A binder for this site on a tail assembly chaperone from the Terrabacteria group has to reconcile two kinds of chemistry. The surface is largely helical, and its alanines, glycines and other nonpolar residues lie among aspartates, glutamates, lysines and arginines. Covering the nonpolar parts brings the binder close to charges that need either water or a suitable partner. All structures here are modeled, and every verdict on binding is a prediction drawn from those models, not a measurement.

The target sequence is: MNKLTFDTGLKTYTINEACEVRFNPTDSTFVRRLYEAFDALEKKQDTYREEVEKLSEPEKILAFADARDAEMRGVIDGLLGDSVCSSLFGNMNVYALADGLPAWCNLMLAIFAEVDASMSKEQKLTNPRIKKYMEKYKR

The starting binder, a nanobody of 116 residues, is: QVQLQESGGGLVQPGGSLRLSCAASGDVSSINVMGWYRQSPGKQRELVATITSSGFTKHVYSVKGRFTISRENAKNAWYLQMNSLKPEDTGVYYCHAFFVSSPDSWGQGTQVTVSS

The two are predicted to dock like this:
């Protein structure tokens, strides 16, 4: 049996010592999927904010939060791997705050930062969407 | 886009069971989260349970331990097993598909009536 090997540039990242994800941070297909998904989710956040403001019953507010958690987990796991959210967050709602931001935001900012750093080595491609999200969510 | 069709509703006595089915057709691979919602007369549609593409499930408190969401990938089908039904579970149950970059898709609904 003859074997060939070569470097694909796929890198393995350990996140919070809890899970491993693999991607090539200069792969434009991955980067596009990442940005498009989170741009679409960002656009939904204003609608969600308006909807929750109309709710007053605690049980309905909690059910609303459950729906948003499931949606965000579905997107993150679809982008990064099936077990990512369960490994990083367990049963914690991914919108729970850490340092003033939802926990899912902190994860995605870390990934965006790695993508940006890796692209600056190749021929930095400043993406306005990264800058917009980092400015909106910086604290 | 996907088309969703619910089935399995009906009339049942308190304490009884029903299994709802949701069949999906179209671009099923693009679905990020499937869910079941219900609407009682005069009320807004509310979440019952969700299942992500990775299989993570959530059930709202009022149905936890009684209802179970599941999926059968080979048939592009999702289910809601409803046990220990109560009159307050009465309503129209809707299958729902969430997409990150497309509008949500809803089924037509199936009636569940729990009464003596």
């Amino acid at each position: 049996m003859n074997k060939l090997t070569f470097d694909t540039g796929l890198k393995t990242y350990t996140i919070n010592e809890a899970c491993e994800v693999r991607f090539n941070p200069t792969d434009s297909t991955f980067v596009r999927r990442l940005y498009e998904a989170f741009d679409a989710l960002e656009k939904k956040q204003d609608t969600y904010r308006e909807e929750v403001e109309k709710l007053s019953e605690p049980e309905k507010i909690l059910a609303f939060a459950d729906a948003r958690d499931a949606e965000m987990r579905g997107v993150i796991d679809g982008l990064l791997g099936d077990s990512v959210c369960s490994s990083l967050f367990g049963n914690m709602n991914v919108y729970a705050l850490a340092d003033g931001l939802p926990a899912w935001c902190n994860l995605m900012l870390a990934i965006f930062a790695e993508v940006d750093a890796s692209m600056s080595k190749e021929q930095k491609l400043t993406n306005p969407r990264i800058k917009k999200y980092m400015e909106k969510y910086k604290r | 886009q996907v088309q969703l069709q619910e089935s399995g509703g009906g009339l049942v006595q308190p304490g009884g069971s029903l299994r709802l089915s949701c069949a999906a057709s179209g671009d099923v691979s693009s679905i990020n989260v499937m869910g079941w919602y219900r609407q009682s007369p005069g009320k807004q549609r509310e979440l019952v349970a969700t299942i992500t593409s990775s299989g993570f499930t959530k059930h709202v408190y009022s149905v936890k331990g009684r209802f179970t969401i599941s999926r059968e990938n080979a048939k592009n089908a999702w289910y809601l097993q409803m046990n220990s039904l109560k009159p307050e579970d009465t309503g129209v149950y809707y299958c729902h598909a969430f997409f990150v970059s497309s509008p949500d898709s809803w089924g037509q609904g199936t009636q569940v009536t729990v009464s003596s």

Residues are numbered sequentially along each chain, not by an antibody scheme. Each trial makes replacements in the binder and is compared with the parent, the best design up to that point.

The first trial combines Thr52Ile and Ser54Thr in CDR2 with Ser102Lys in CDR3, and ranks far worse than the starting design. In the parent, Thr52 rests on target Gly74, Ser54 hydrogen-bonds to target Asp77 and the backbone of Asp82, and Ser102 has no steady partner. Extra bulk may crowd CDR2, but the variant has no reliable pose in which to check this.

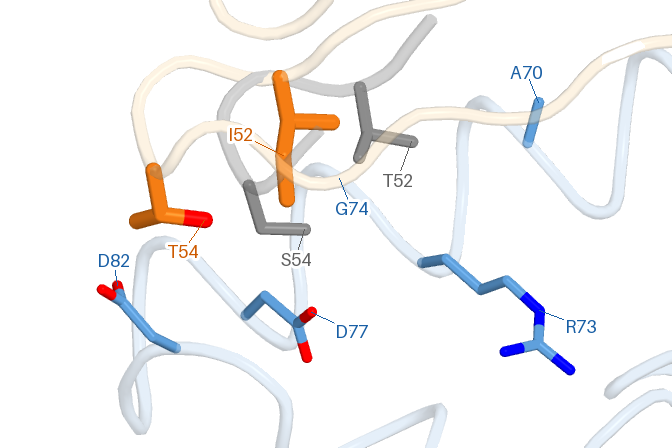
Thr52Ile and Ser54Thr near target Gly74, Asp77 and Asp82, with old side chains in gray, new ones in orange and target residues in blue. Throughout, dashed lines are the polar contacts of just the one model drawn; a bond that most other predictions lack is treated as absent in the text.

Ser54Arg, Phe56Arg and Ser101Pro together are strongly disfavored by the calculation. The binder gives up the hydroxyl of Ser54 and the ring of Phe56, which lies against target Arg73, while Ser101 only grazes target Glu36 and Ala40. An arginine at 56 could repel Arg73, and proline restricts the CDR3 backbone, though no dependable model emerges to distinguish these causes.

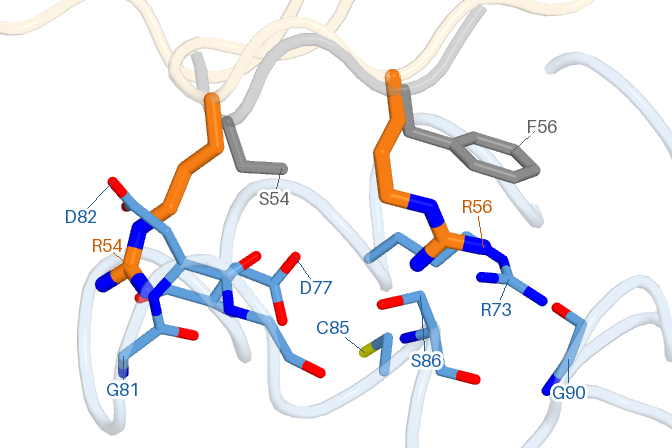
Ser54Arg and Phe56Arg laid onto the parent's pose, near target Arg73, Asp77 and Asp82.

The next trial, Asn32Leu with Ser53Asn and Ser101Met, ranks better. In CDR1, Asn32 only brushes target Gly74 and Val75, whereas leucine packs against both, a natural match for a nonpolar stretch of helix. Met101 settles against target Glu36, and Asn53 loses the serine's faint touch on target Gly74. The added packing plausibly explains the gain, although no single replacement can be credited. All three pass into the new parent.

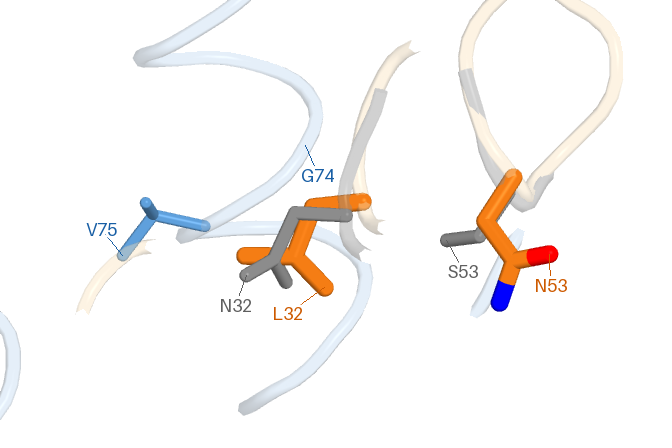
Asn32Leu and Ser53Asn beside target Gly74 and Val75.

Lys58Arg, alone in CDR2, is predicted to be highly beneficial. The lysine forms salt bridges with target Asp66 and Asp69. Arginine keeps the bridge to Asp69, still packs on Asp66, and adds a hydrogen bond to the backbone of target Asn91. Its broad guanidinium group can serve several acceptors at once, which apparently outweighs the lost bridge and the nearby positive charge of target Arg73. In CDR3, Phe98 gains contact with target Leu41, and Val100 with Ala40 and Leu41, suggesting that the whole binder seats more closely. Arg58 is carried forward.

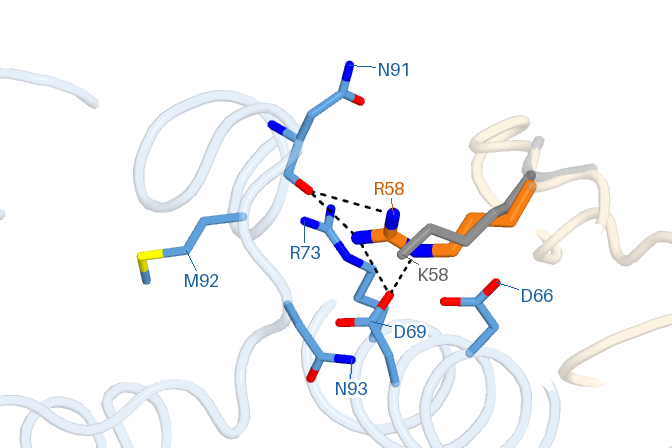
Lys58Arg among target Asp66, Asp69, Arg73 and Asn91.

With Phe99Ile in CDR3, the ranking is essentially unchanged. Either residue hydrogen-bonds to target Lys44 through its own backbone, an interaction that does not need the aromatic ring. The parent keeps its phenylalanine.

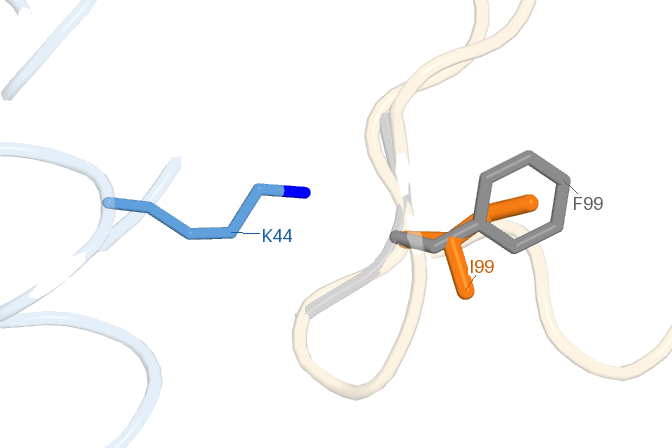
Phe99Ile next to target Lys44.

Pairing Ser54Asp with Phe56Tyr gives a design that ranks far worse. Asp54 trades the serine's bonds to target Asp77 and Asp82 for one to Ser83, and places its negative charge near Asp77. Tyr56 stays on target Arg73 but loses the contact that Phe56 has with Asn91 in this parent. Elsewhere, binder Leu47, Thr52 and Val100 lose packing on target Ala63, Ala70 and Ala40, respectively, and binder Asp104 approaches the like charge of target Glu71. The binder seems to shift, and either replacement could be responsible.

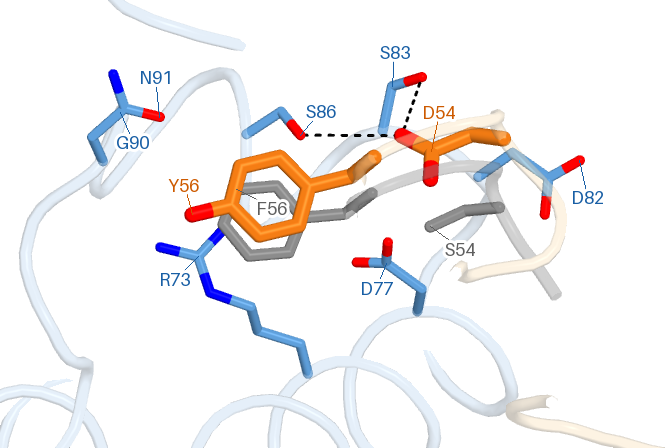
Ser54Asp and Phe56Tyr near target Arg73, Asp77, Ser83 and Asn91.

The calculation also heavily disfavors Ser54Asp combined with Phe56Ile and His59Phe. His59 makes only marginal contact with target Asp66, so the more evident loss is the flat ring at 56, whose fit against target Arg73 and Asn91 a branched isoleucine may not reproduce. The variant's placement is too uncertain to confirm that reading.

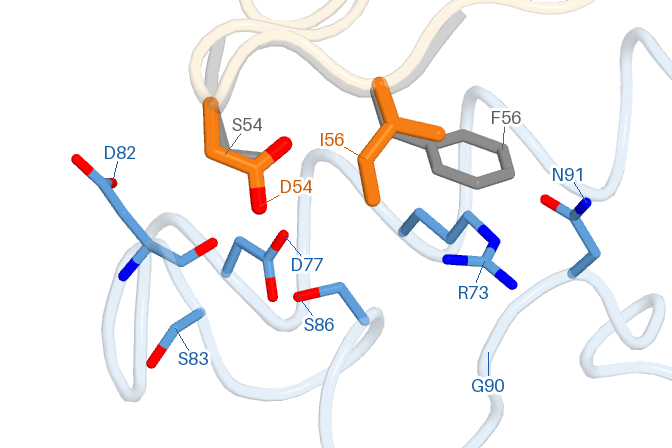
Ser54Asp and Phe56Ile superimposed on the parent's pose, near target Arg73, Asp77 and Asn91.

Three CDR3 replacements, Phe98Tyr, Ser102Asp and Asp104Leu, are predicted to be severely deleterious, and leave no trustworthy pose. All three positions meet target Lys44 in the parent: Phe98 packs on it and on Leu41 and Glu71, Ser102 hydrogen-bonds to it through the backbone, and Asp104 forms a salt bridge. Leucine cannot make that bridge, and a tyrosine hydroxyl may be hard to accommodate where the ring sits.

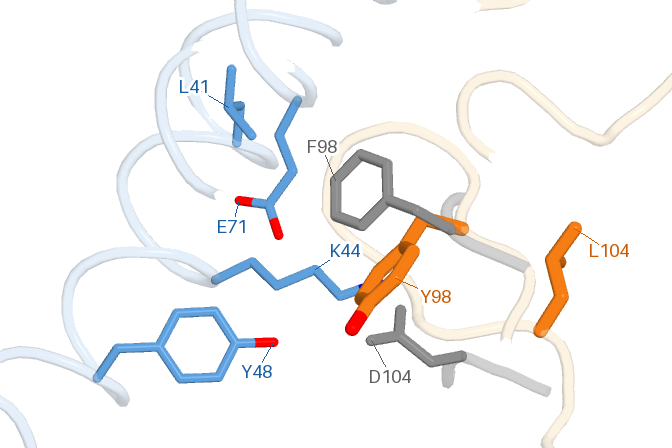
Phe98Tyr and Asp104Leu placed on the parent's pose, near target Leu41, Lys44 and Glu71.

Phe56Trp with Asp104Lys ranks far below the parent. The first enlarges the ring that lies on target Arg73 and Asn91, and the second turns the salt-bridge partner of target Lys44 into a like charge. Crowding and repulsion are both reasonable inferences, but the complex is not modeled with enough confidence to show either.

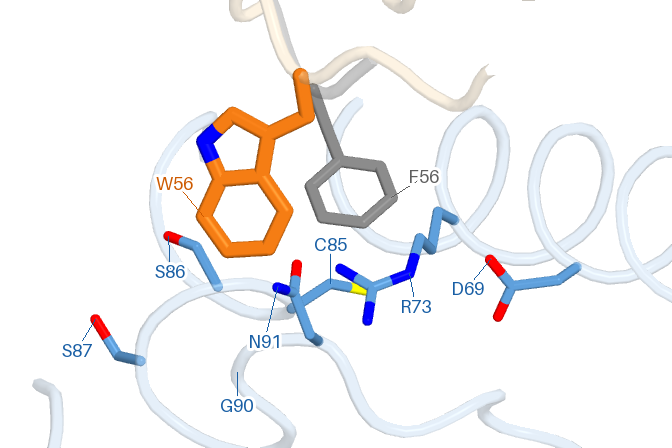
Phe56Trp overlaid on the parent's pose, near target Arg73 and Asn91.

On its own, Thr52Trp is strongly disfavored. Thr52 packs on target Ala70 in this parent, close to the helix surface, and there is probably too little room for an indole ring. No reliable pose results, but here the predicted loss belongs to a single replacement.

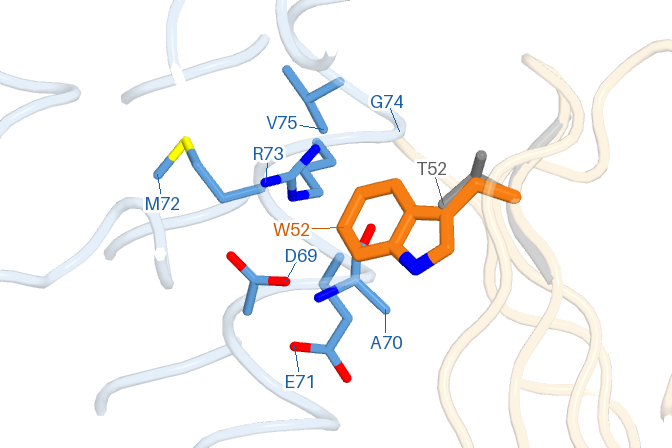
Thr52Trp laid onto the parent's pose, against the target helix from Asp69 to Val75.

A trial of Phe98Leu, Phe99Ile and Pro103Val ranks much worse, with no convincing binding mode. Since Phe99Ile alone is neutral, suspicion falls on the other two. Leucine may fill less of the space that Phe98 occupies between target Leu41, Lys44 and Glu71. Pro103 scarcely reaches target Lys44, but its rigidity could help shape the loop.

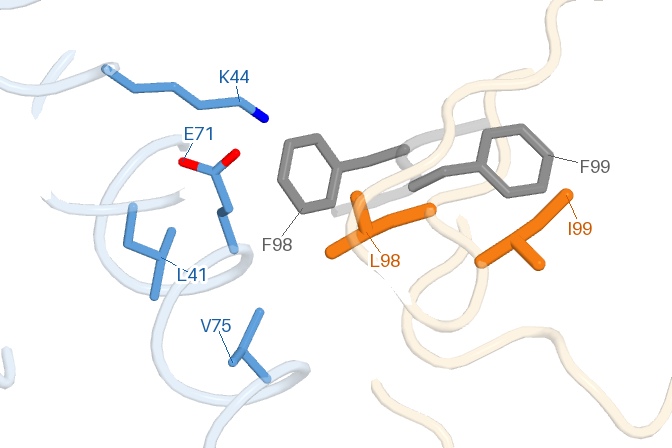
Phe98Leu and Phe99Ile near target Leu41, Lys44 and Glu71.

In CDR1, Leu32Phe and Val33Gln are jointly predicted to be very deleterious. The parent lays Leu32 on target Gly74 and Val75, and Val33 on Ala70. A larger ring and a longer, polar amide may suit this nonpolar surface less well than the compact aliphatic pair, although the variant's contacts cannot be established.

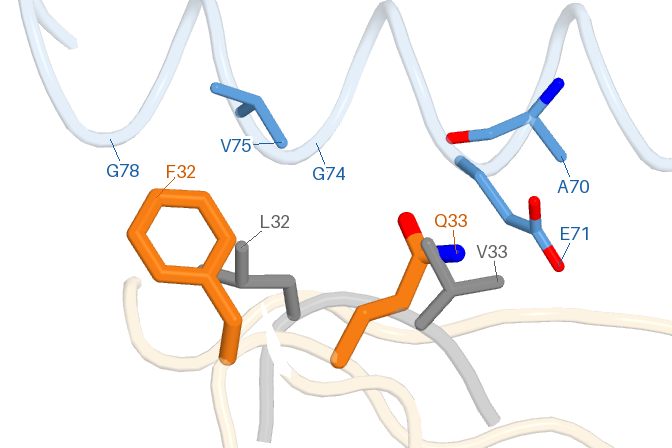
Leu32Phe and Val33Gln facing target Ala70, Gly74 and Val75.

Ser54Asp together with Met101Tyr is favored by the calculation. Met101 only skims target Glu36 and Ala40 in this parent, whereas tyrosine packs on Glu36, Ala37 and Ala40 and hydrogen-bonds to the backbone of Ala37. Alanines leave a helix exposed enough for a ring to lie close. Asp54 again gives up the serine's bonds and sits near the like charge of target Asp77, but it hydrogen-bonds to target Ser83 and Ser86. Binder Leu47 and Thr52 lose packing on target Ala63 and Ala70. Tyr101 may supply the gain, but the aspartate's share is unresolved; it is at least tolerable with Phe56 in place. Both replacements enter the parent.

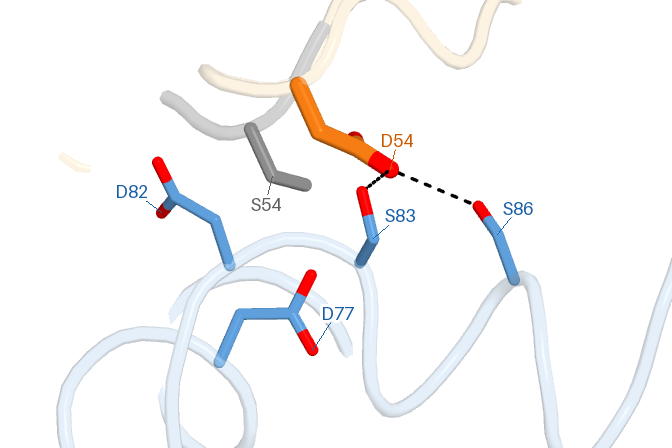
Ser54Asp among target Asp77, Asp82, Ser83 and Ser86.

The combination of Asp54Glu, Phe98Leu and Ser102Ala ranks far worse, and its pose is indeterminate. Glutamate may overreach target Ser83 and Ser86, while leucine again removes the ring beside target Leu41. Alanine could in principle keep the backbone bond from position 102 to target Lys44, making it a less obvious cause.

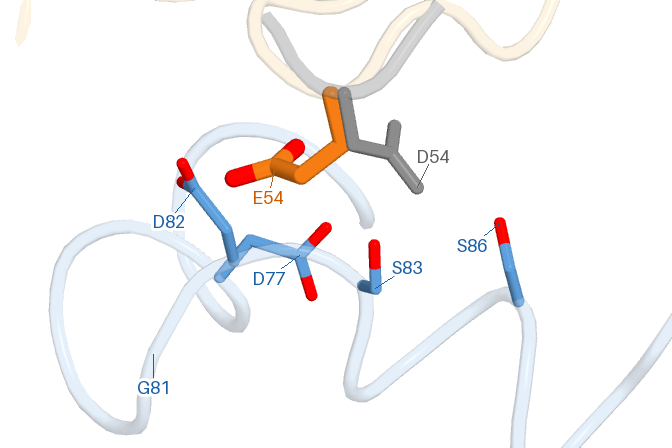
Asp54Glu set on the parent's pose, near target Asp77, Ser83 and Ser86.

Phe56Tyr and Phe98Leu together are sharply disfavored. They alter the ring on target Arg73 and Asn91 and remove the one on target Leu41, Lys44 and Glu71, and no credible complex is obtained. Each has appeared in other poorly ranked combinations, which suggests that both phenylalanines matter without proving it for either.

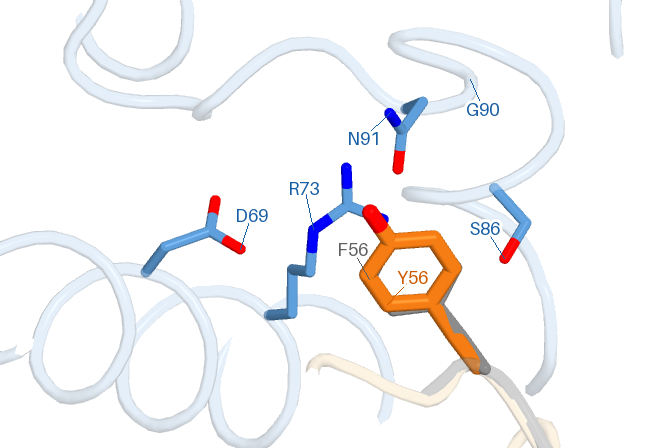
Phe56Tyr superimposed on the parent's pose, near target Arg73 and Asn91.

For Thr52Pro with Phe99Leu, the predicted effect is strongly deleterious. Thr52 now only lightly touches target Ala70 and Arg73, and Phe99 binds target Lys44 through its backbone, so lost side-chain contacts explain little. With no secure pose to inspect, one possibility is that proline distorts CDR2.

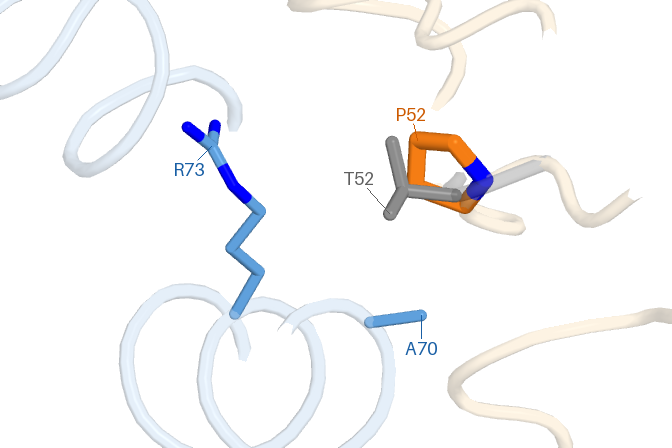
Thr52Pro placed on the parent's pose, beside target Ala70 and Arg73.

Arg58Asp and Phe98Tyr in combination rank far below the parent. Arg58 here bridges to target Asp69 and hydrogen-bonds to the backbones of Asn91 and Met92. Aspartate cannot donate those bonds and would bring negative charge toward target Asp66 and Asp69. That is a likely penalty, but the pose is unreliable and the added hydroxyl at 98 may contribute.

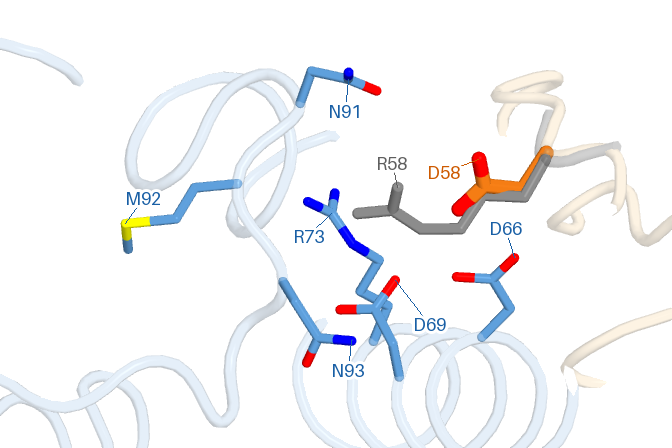
Arg58Asp overlaid on the parent's pose, near target Asp66, Asp69, Asn91 and Met92.

Val100Leu is predicted to be neutral. Leucine keeps the valine's packing on target Ala40, Leu41 and Val75 and extends to Ala37, while binder Tyr101 loses packing on target Glu36 and Ala37. The two neighbors appear to compete for the same surface, and the parent retains valine.

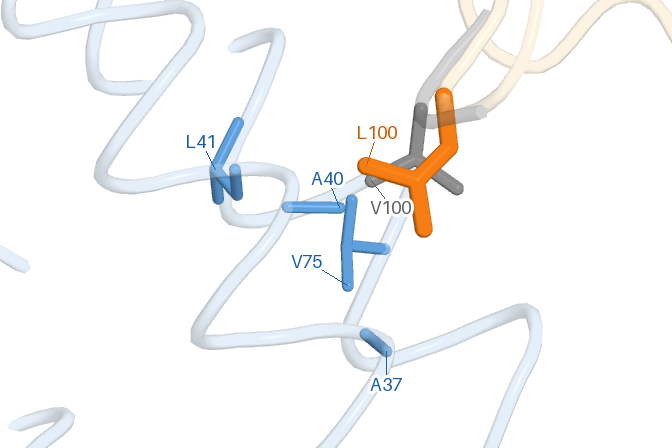
Val100Leu against target Ala37, Ala40, Leu41 and Val75.

The best design overall carries Asn32Leu, Ser53Asn, Ser54Asp, Lys58Arg and Ser101Tyr. It ranks far better than the starting design, and its interface is predicted with confidence.

Its sequence is: QVQLQESGGGLVQPGGSLRLSCAASGDVSSILVMGWYRQSPGKQRELVATITNDGFTRHVYSVKGRFTISRENAKNAWYLQMNSLKPEDTGVYYCHAFFVYSPDSWGQGTQVTVSS

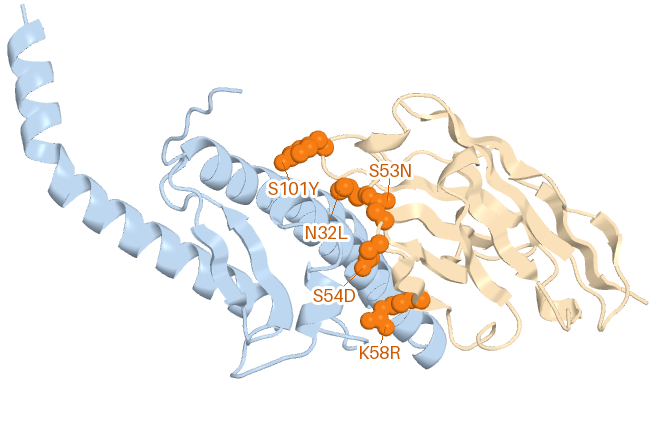
The final complex, with the target in pale blue, the binder in pale orange and side chains that differ from the start as orange spheres.

The predictions favor a binder that covers the nonpolar helix surfaces closely and meets the surrounding polar groups with well-placed partners. The clearest preference is for arginine at binder position 58, joining target Asp69 to the loop backbone at Asn91 and Met92. Aliphatic residues at 32, 33 and 100 cover target Ala70, Gly74, Val75, Ala40 and Leu41, with framework Leu47 and Val60 extending the contact to target Ala67 and Ala63. On evidence from combined replacements, the models favor phenylalanine at 56 against target Arg73 and at 98 against Leu41 and Lys44, tyrosine at 101 over target Ala37 and Ala40, and an acid at 104 for target Lys44. Position 54 accommodates a short hydrogen-bonding side chain, serine or, in some settings, aspartate. There is some latitude at 99, which accepts isoleucine, and at 100, which accepts leucine.

The calculations argue most directly against a bulky residue at 52. More tentatively, they disfavor reversing the charge at 58 or 104, changing either phenylalanine at 56 or 98 even conservatively, and enlarging the CDR1 pair at 32 and 33.